# Redesigning a minibinder against sugar fermentation stimulation protein A

The target was sugar fermentation stimulation protein A from *Serratia rubidaea*, possibly a single domain of the full protein. Its binding site spread across strands, loops and a stretch of helix, mixing hydrophobic side chains with polar and charged ones.

Target sequence: MREAIEHNLISELSGYSKISGEVKYGSENSRIDLLLQAENQVNCYIEVKSVTLLQQQRGYFPDAVTLRGQKHLRELQNVVESGQRAVLFFAVLHSGIDQVAPAHHIDAHYAALLAQVQQAGVEVVCYGAKLSPDGICLTDKLPFFID

The starting design was a 93-residue minibinder that met this site with its own strands and loops.

Starting sequence: RPSYRRLTDPEIRARLEEVMRRNVGPDLLARFQMVGGEGSASAVLVTDDYEFHVTLDAKGGWILDLDDSLDVRVVRDERGAAALLEALAEILQ

Co-folded model of the target and the binder:
């Protein structure tokens, strides 16, 4: 994913000059997967989640109840409320998935919180990916349905 | 030829459980939640401090996603997956 951002392959995340991984932020030892920075722009904080669960023609996240995932959503909302940019990035690692939605049937609290943080300004971005022995190569943007 | 090499959903779940049991043992496996969908199945361990996802797809591909980091391991053969699962078991004790 870092390489894709460096080469402006993700239009939503283009225009930044510095990319840092596994950055601590906040007062409670929180970590973000990626931090994007550029002169005269607010910082962009990115959490990356993998989507592998296909049910009834939709990809769903999460595939289990995830209190840690719920905490990450609240941290992203705090980022937006502090005046900075926050992105939840879904990397879709299942070739049969062509759209993503929150799994209300698995973690209703996560789904409700995701809708809340998105309304607060957290951006949700989904890309398909194909697997190779050397890693993950992003493909096409996929729609996310908050339902 | 149709995709006779693809695993069915029950086969994916059974194979995932078998490989997990052999390499992490029954006690640690019991801590994972098994989740199946169409064309894949996952073993998921979620704690306050970390998440581990182990996924097997219909084509026999393994994805080990360790924590929220970008450290996603894609393994095309079961021997490689088994080695990583054994290493995971050592960490989680």
């Amino acid at each position: 994913m870092r390489e894709a951002i460096e080469h402006n392959l993700i239009s939503e995340l283009s225009g930044y000059s510095k990319i840092s991984g596994e950055v601590k932020y906040g007062s409670e030892n929180s970590r973000i997967d990626l931090l994007l920075q550029a002169e005269n722009q607010v910082n962009c904080y990115i959490e990356v989640k993998s989507v592998t669960l296909l049910q009834q023609q939709r990809g769903y996240f999460p595939d289990a109840v995830t209190l840690r995932g719920q905490k990450h959503l609240r941290e992203l909302q705090n980022v937006v409320e502090s005046g900075q940019r926050a992105v939840l990035f879904f990397a879709v690692l299942h070739s049969g998935i062509d759209q993503v939605a929150p799994a209300h049937h698995i973690d209703a609290h996560y789904a409700a919180l995701l809708a809340q943080v998105q309304q607060a300004g957290v951006e949700v971005v989904c890309y398909g990916a194909k697997l190779s022995p050397d890693g993950i190569c992003l493909t096409d943007k996929l729609p996310f349905f908050i339902d | 030829r149709p995709s006779y090499r693809r695993l069915t959903d029950p086969e994916i779940r059974a194979r995932l459980e078998e490989v997990m049991r052999r390499n992490v043992g029954p006690d640690l496996l019991a801590r994972f939640q098994m989740v199946g969908g169409e064309g894949s199945a996952s073993a998921v361990l979620v704690t306050d401090d970390y998440e581990f996802h182990v996924t097997l797809d219909a084509k026999g591909g393994w994805i080990l996603d360790l924590d929220d980091s970008l450290d996603v391991r894609v393994v095309r053969d079961e021997r490689g997956a088994a080695a990583l699962l054994e290493a995971l078991a050592e960490i989680l004790q």

Every structure and binding effect described here was computed, not measured. Each variant was made from the best design so far, called the parent, and compared with it.

## E51D

Shortening binder Glu51 to aspartate left predicted binding about the same. From the third strand, both side chains hydrogen-bonded to target Thr66, although only glutamate also rested against target Arg68. That extra packing appeared dispensable, and the parent was kept.

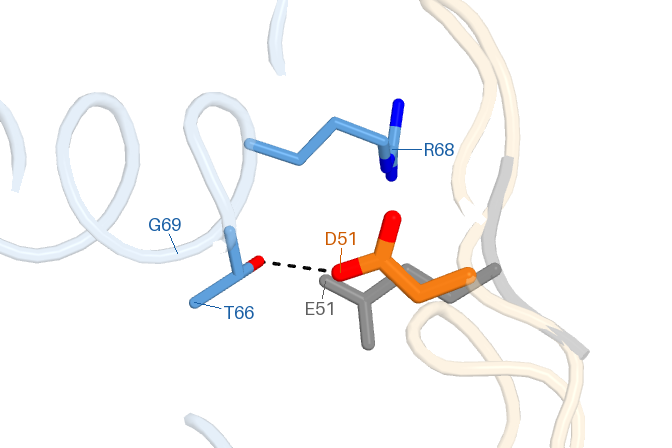
E51D beside target Thr66, Arg68 and Gly69, with the old side chain in gray, the new one in orange and target residues in blue. Each close-up shows one of several predicted models, with close polar atoms joined by dashes; the description keeps to bonds found in a majority of the models.

## E38D

The same shortening at binder Glu38 produced a predicted loss. This loop residue kept its backbone hydrogen bonds to target Leu54 and His94, but lost its bond to the backbone of target Gln56. Aspartate, one carbon shorter, probably could not reach it. Glu38 stayed.

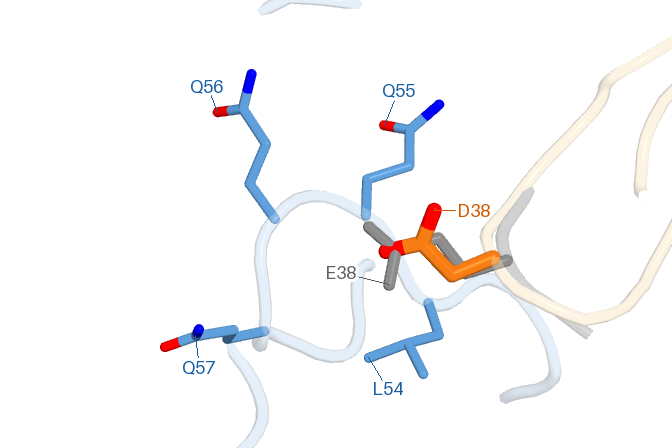
E38D with target Leu54, Gln55, Gln56 and Gln57.

## D48E + G61L

Together, D48E and G61L gave a predicted gain, and this variant became the parent. Binder Gly61, on the fourth strand, had made no lasting contact, whereas leucine packed against target Leu131. Binder Val74 also picked up target Ser132, Pro133 and Ile136. Binder loop position 48 only grazed target Arg68 with either acid. Added hydrophobic packing seemed the likelier explanation, but the mutations were not tested separately.

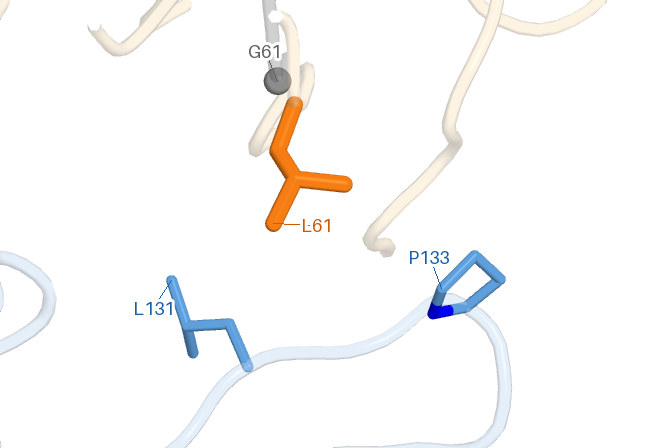
G61L with target Leu131 and Pro133.

## D49N + L61Y

Combining D49N with L61Y made no clear difference to predicted binding, and neither was kept. Binder Tyr61 spread across target Leu131, Ser132 and Pro133, while binder Val74 lost the latter two, suggesting a trade of contacts. Binder Asn49 retained the backbone hydrogen bond to target Arg68.

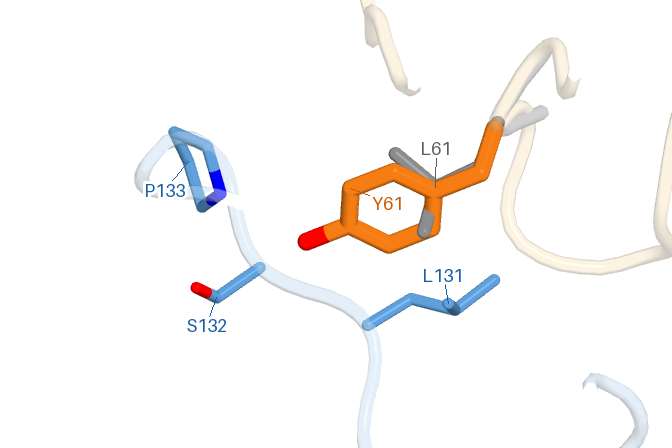
L61Y alongside target Leu131, Ser132 and Pro133.

## E51D + D68S + S69T

The predicted effect of E51D + D68S + S69T was neutral. Binder Asp51 held on to target Thr66 and formed a salt bridge with target Arg68. In the binder's loop, Ser68 remained marginal and Thr69 gained packing against target Glu22. These new contacts brought no net benefit, so the parent stood.

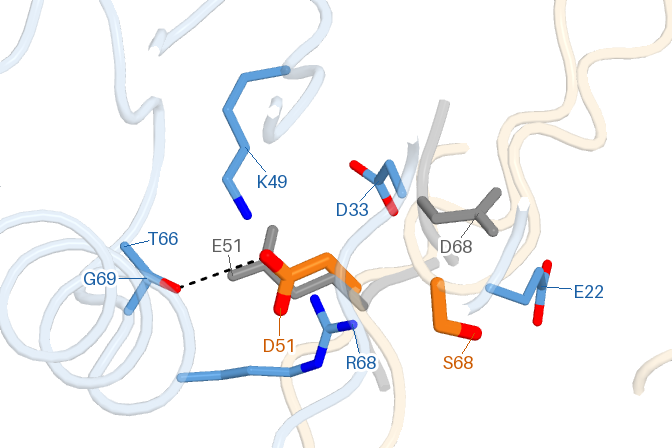
E51D and D68S among target Glu22, Asp33, Lys49, Thr66 and Arg68.

## D49E + V72I

With D49E and V72I, predicted binding held steady and the parent was retained. Binder Ile72 reached from its loop to target Leu93 as well as Ile136, and binder Glu49 kept the backbone bond. Binder Asp67, however, now lay near target Glu22, where repulsion may have offset the added packing.

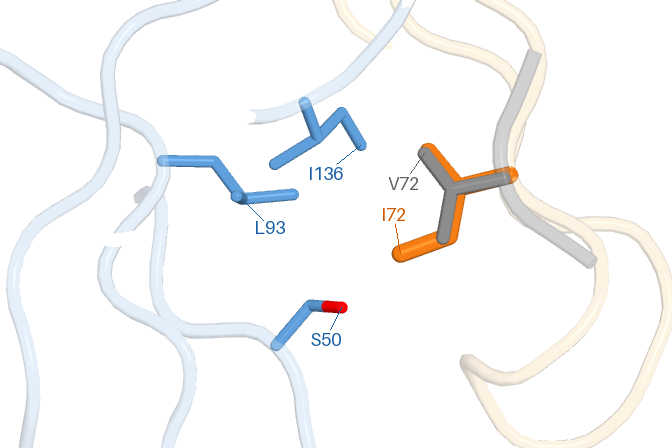
V72I with target Ser50, Leu93 and Ile136.

## L70S

Replacing binder Leu70 with serine left predicted binding essentially unchanged. Leucine had packed from its loop against target Asp33, Leu34 and Val48, while serine hydrogen-bonded to target Glu22. Binder Asp68 gained a salt bridge to target Lys49 but also approached the like-charged target Glu47. The leucine stayed, though its packing looked nonessential.

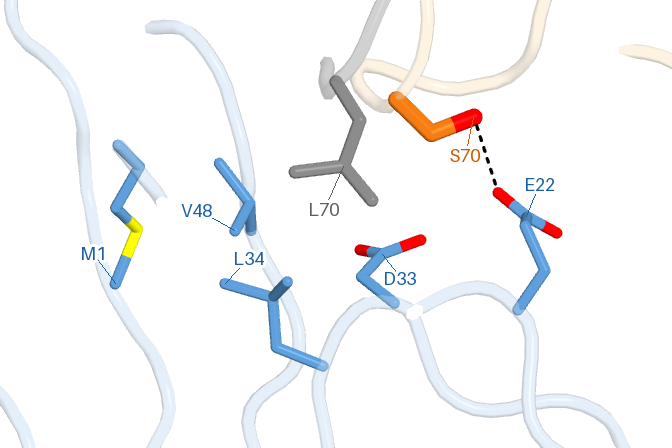
L70S near target Glu22, Asp33, Leu34 and Val48.

## D49I

D49I brought neither a predicted gain nor a loss, and was set aside. This binder loop residue bonded to target Arg68 through its backbone, which probably explained why isoleucine, like asparagine and glutamate before it, could stand in for aspartate.

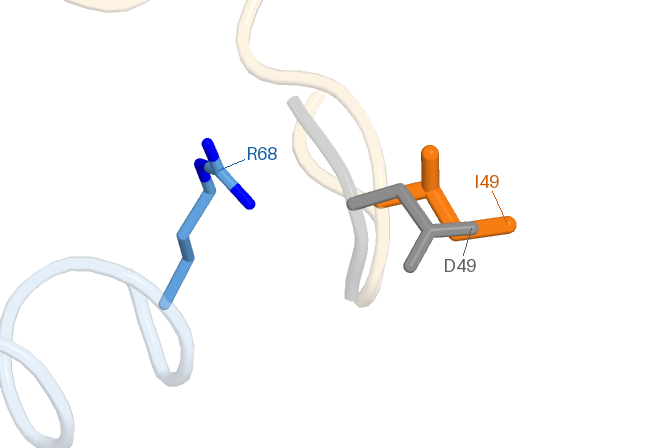
D49I next to target Arg68.

## D65E

Lengthening binder Asp65 to glutamate had no appreciable predicted effect. Either acid hydrogen-bonded from the fourth strand to target Ser50, so the extra reach apparently offered nothing. The parent kept aspartate.

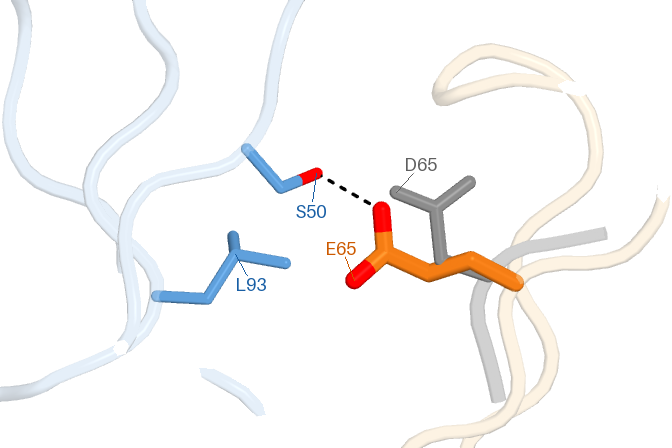
D65E with target Ser50 and Leu93.

## Y50D + D67A

Y50D + D67A was predicted to bind about as well as the parent, which remained in place. Binder position 50, on the third strand, only brushed target Arg68 before and after. Alanine removed binder Asp67's faint contact with that arginine, and the bond from binder Asp65 to target Ser50 also disappeared. Neither interaction seemed critical.

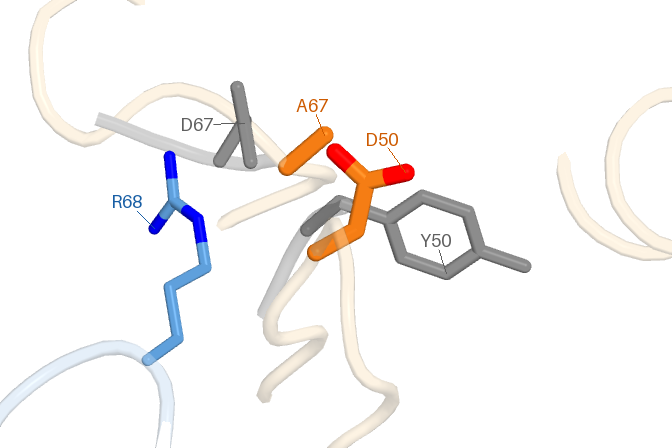
D67A and Y50D around target Arg68.

## A14R + D68A + L70G

Predicted binding was again level with A14R + D68A + L70G, and none was carried forward. Binder position 14, in the first helix, had no stable target contact either way. Binder Ala68 and Gly70 merely skimmed target Asp33, so the leucine's packing had gone at no evident net cost.

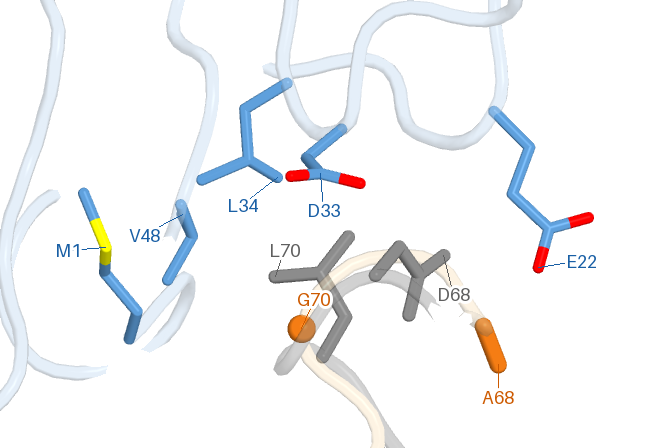
L70G and D68A near target Glu22, Asp33, Leu34 and Val48.

## V46N

Predicted binding was stronger with V46N, which joined the parent. On the binder's second strand, valine had leaned against target Thr66. Asparagine instead hydrogen-bonded to the backbone of target Val65. As a lone mutation it earned the credit, plausibly because its amide satisfied a polar backbone group that valine could not.

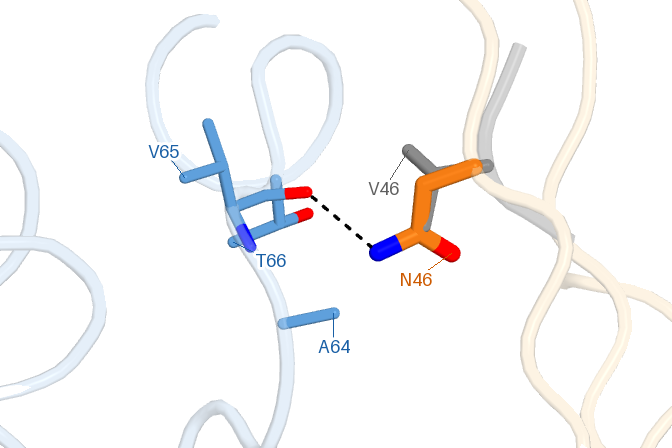
V46N beside target Ala64, Val65 and Thr66.

## E48D + E51M

The predicted effect of E48D + E51M was negative, and both were dropped. Binder Met51 still touched target Thr66, but lost the hydrogen bond to it and the packing against target Arg68. Binder position 48 stayed peripheral. Since aspartate at 51 had preserved the bond and been tolerated, its loss was a reasonable suspect, although E48D could have contributed.

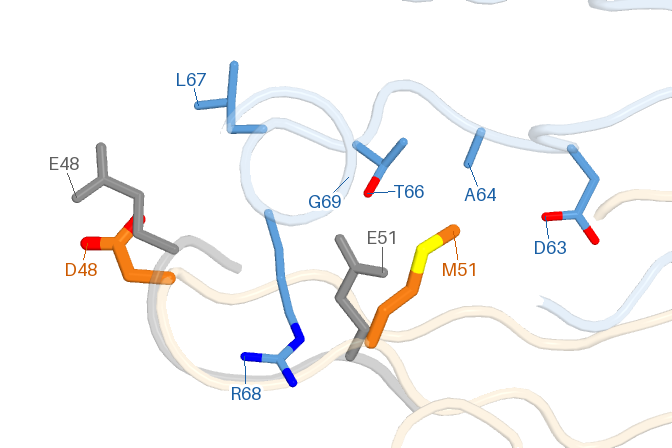
E51M and E48D with target Asp63, Ala64, Thr66, Leu67 and Arg68.

## V35L + G39S

Pairing V35L with G39S weakened predicted binding, leaving the parent unchanged. On the first strand, binder Leu35 added target Leu53 to its contact with target Asp63. Binder Ser39, like the glycine, hardly met target His94. These contacts did not explain the loss, though glycine can allow loop shapes that other residues resist.

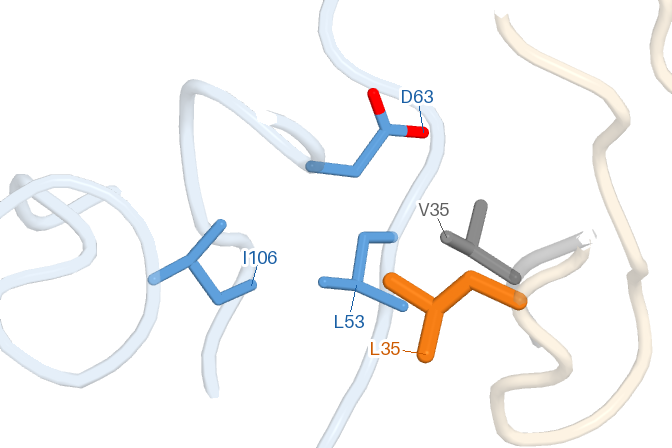
V35L with target Leu53, Asp63 and Ile106.

## E38N + L70Q

E38N + L70Q came out as a predicted loss and was discarded. Binder Asn38 still bonded to target Leu54, but no longer backbone to backbone, and the bond to target Gln56 vanished. Binder Gln70 left target Leu34 and Val48, touching Glu22 and hydrogen-bonding to Asp33 on the target. The result echoed E38D, although either mutation might have been responsible.

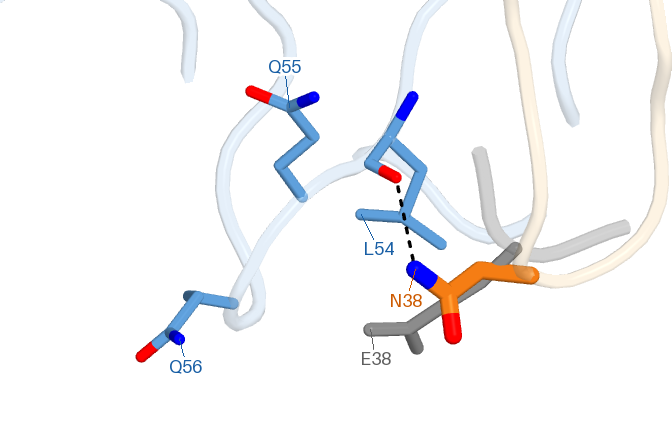
E38N beside target Leu54, Gln55 and Gln56.

## L70G

On its own, L70G made little difference to predicted binding and was not adopted. Binder Gly70 gave up the packing against target Asp33, Leu34 and Val48, while binder Asp68 gained a salt bridge to target Arg68. Either the leucine contributed little or the loop compensated for its absence.

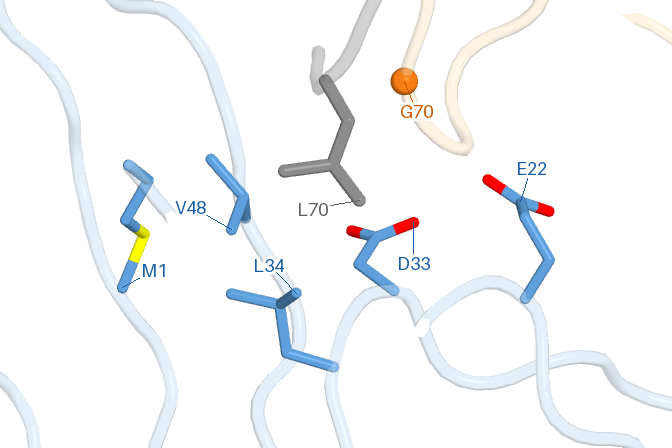
L70G with target Glu22, Asp33, Leu34 and Val48.

## S40M + E51D + V72L

The predicted effect of S40M + E51D + V72L was positive, making it the new parent. On the second strand, binder Met40 exchanged serine's hydrogen bond to the target Thr52 backbone for packing against target Thr52 and His94. Binder Leu72 touched target Leu93 as well as Ile136, which binder Val74 released. Binder Asp51 kept glutamate's contacts.

E51D had been neutral alone, which pointed toward the two larger hydrophobic side chains. Neither was isolated, however, and Ile72 had reached the same target leucine without a predicted gain.

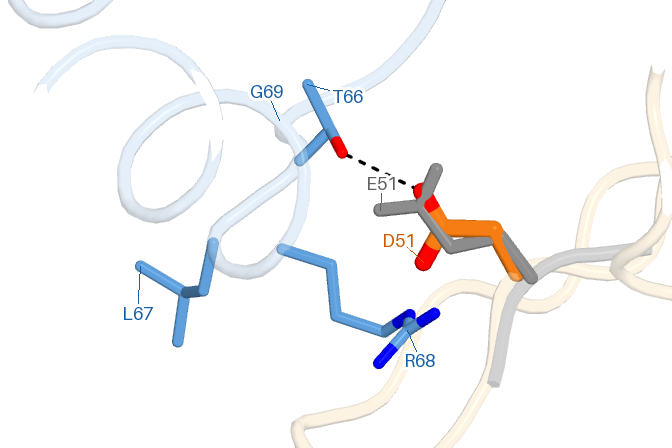
E51D with target Thr66, Leu67, Arg68 and Gly69.

## Y50V + D68L + L70K

A large predicted loss followed Y50V + D68L + L70K, so the parent stayed. Binder Val50 and Leu68 made only glancing contacts. Binder Lys70 abandoned target Leu34 and Val48 for salt bridges with target Asp33 and Glu47. Binder Asp67 paired with target Lys49 but neared the like-charged target Asp33, and binder His53 lost its packing against target Thr52.

The new salt bridges may not have repaid the cost of stripping water from those charges, but no single mutation could be blamed.

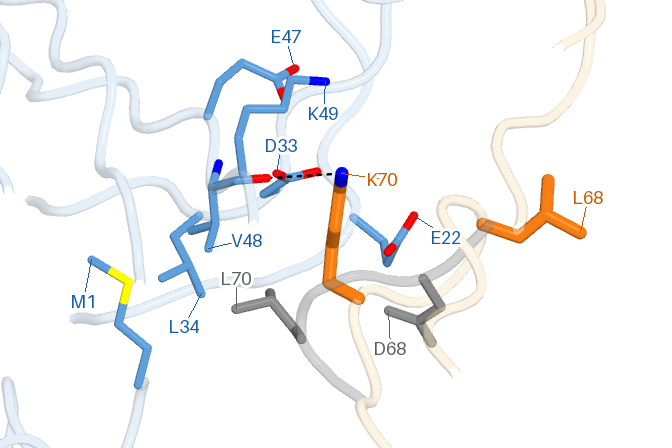
L70K and D68L among target Glu22, Asp33, Leu34, Glu47, Val48 and Lys49.

## G39K + L70H

Predicted binding was weaker for G39K + L70H, and neither mutation was kept. Binder Lys39 scarcely touched target His94. Binder His70 behaved like the earlier glutamine, hydrogen-bonding to target Asp33 and leaving target Leu34 and Val48. The salt bridge to target Arg68 passed from binder Asp67 to Asp68, and binder Leu72 lost target Leu93. Either this rearrangement or the replacement of glycine could have mattered.

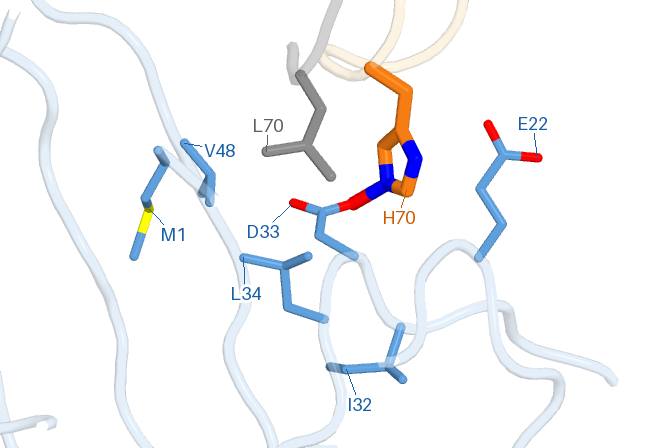
L70H near target Glu22, Ile32, Asp33, Leu34 and Val48.

## The final design

The best design was the parent established by S40M + E51D + V72L. It carried S40M + V46N + D48E + E51D + G61L + V72L relative to the start. Its predicted binding was far stronger than the starting design's, and its interface was modelled with confidence.

Final sequence: RPSYRRLTDPEIRARLEEVMRRNVGPDLLARFQMVGGEGMASAVLNTEDYDFHVTLDAKGLWILDLDDSLDLRVVRDERGAAALLEALAEILQ

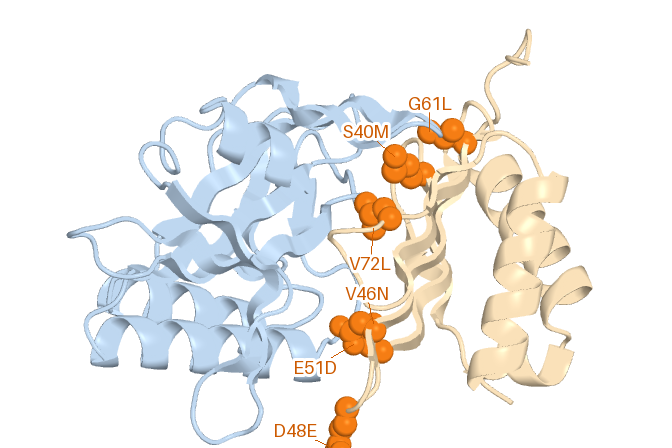
The final complex, with the target in pale blue, the binder in pale orange and side chains that differ from the start as orange spheres.

## What this target wants from a binder

The predictions favored polar partners along the target stretch from Asp63 to Arg68. The clearest case was binder Asn46, bonded to the target Val65 backbone. Either acid at binder position 51 served target Thr66, while binder His53, never varied, bonded to target Asp63. At binder position 38, beside target Leu54 and His94, glutamate was preferred, although its bond to target Gln56 was absent from the final model.

Elsewhere, the predictions favored sizeable hydrophobic side chains: binder Leu61 against target Leu131, binder Leu72 against target Leu93 and Ile136, and binder Met40 against target Thr52 and His94. Each arrived with other mutations, so their individual shares remained uncertain.

Binder position 49 tolerated varied side chains, and position 70 accepted leucine, serine or glycine. The predictions argued against shortening binder Glu38. More tentatively, on evidence from combined mutations, they argued against removing the hydrogen-bonding group at binder position 51, replacing binder Gly39, or placing glutamine, histidine or lysine at binder position 70.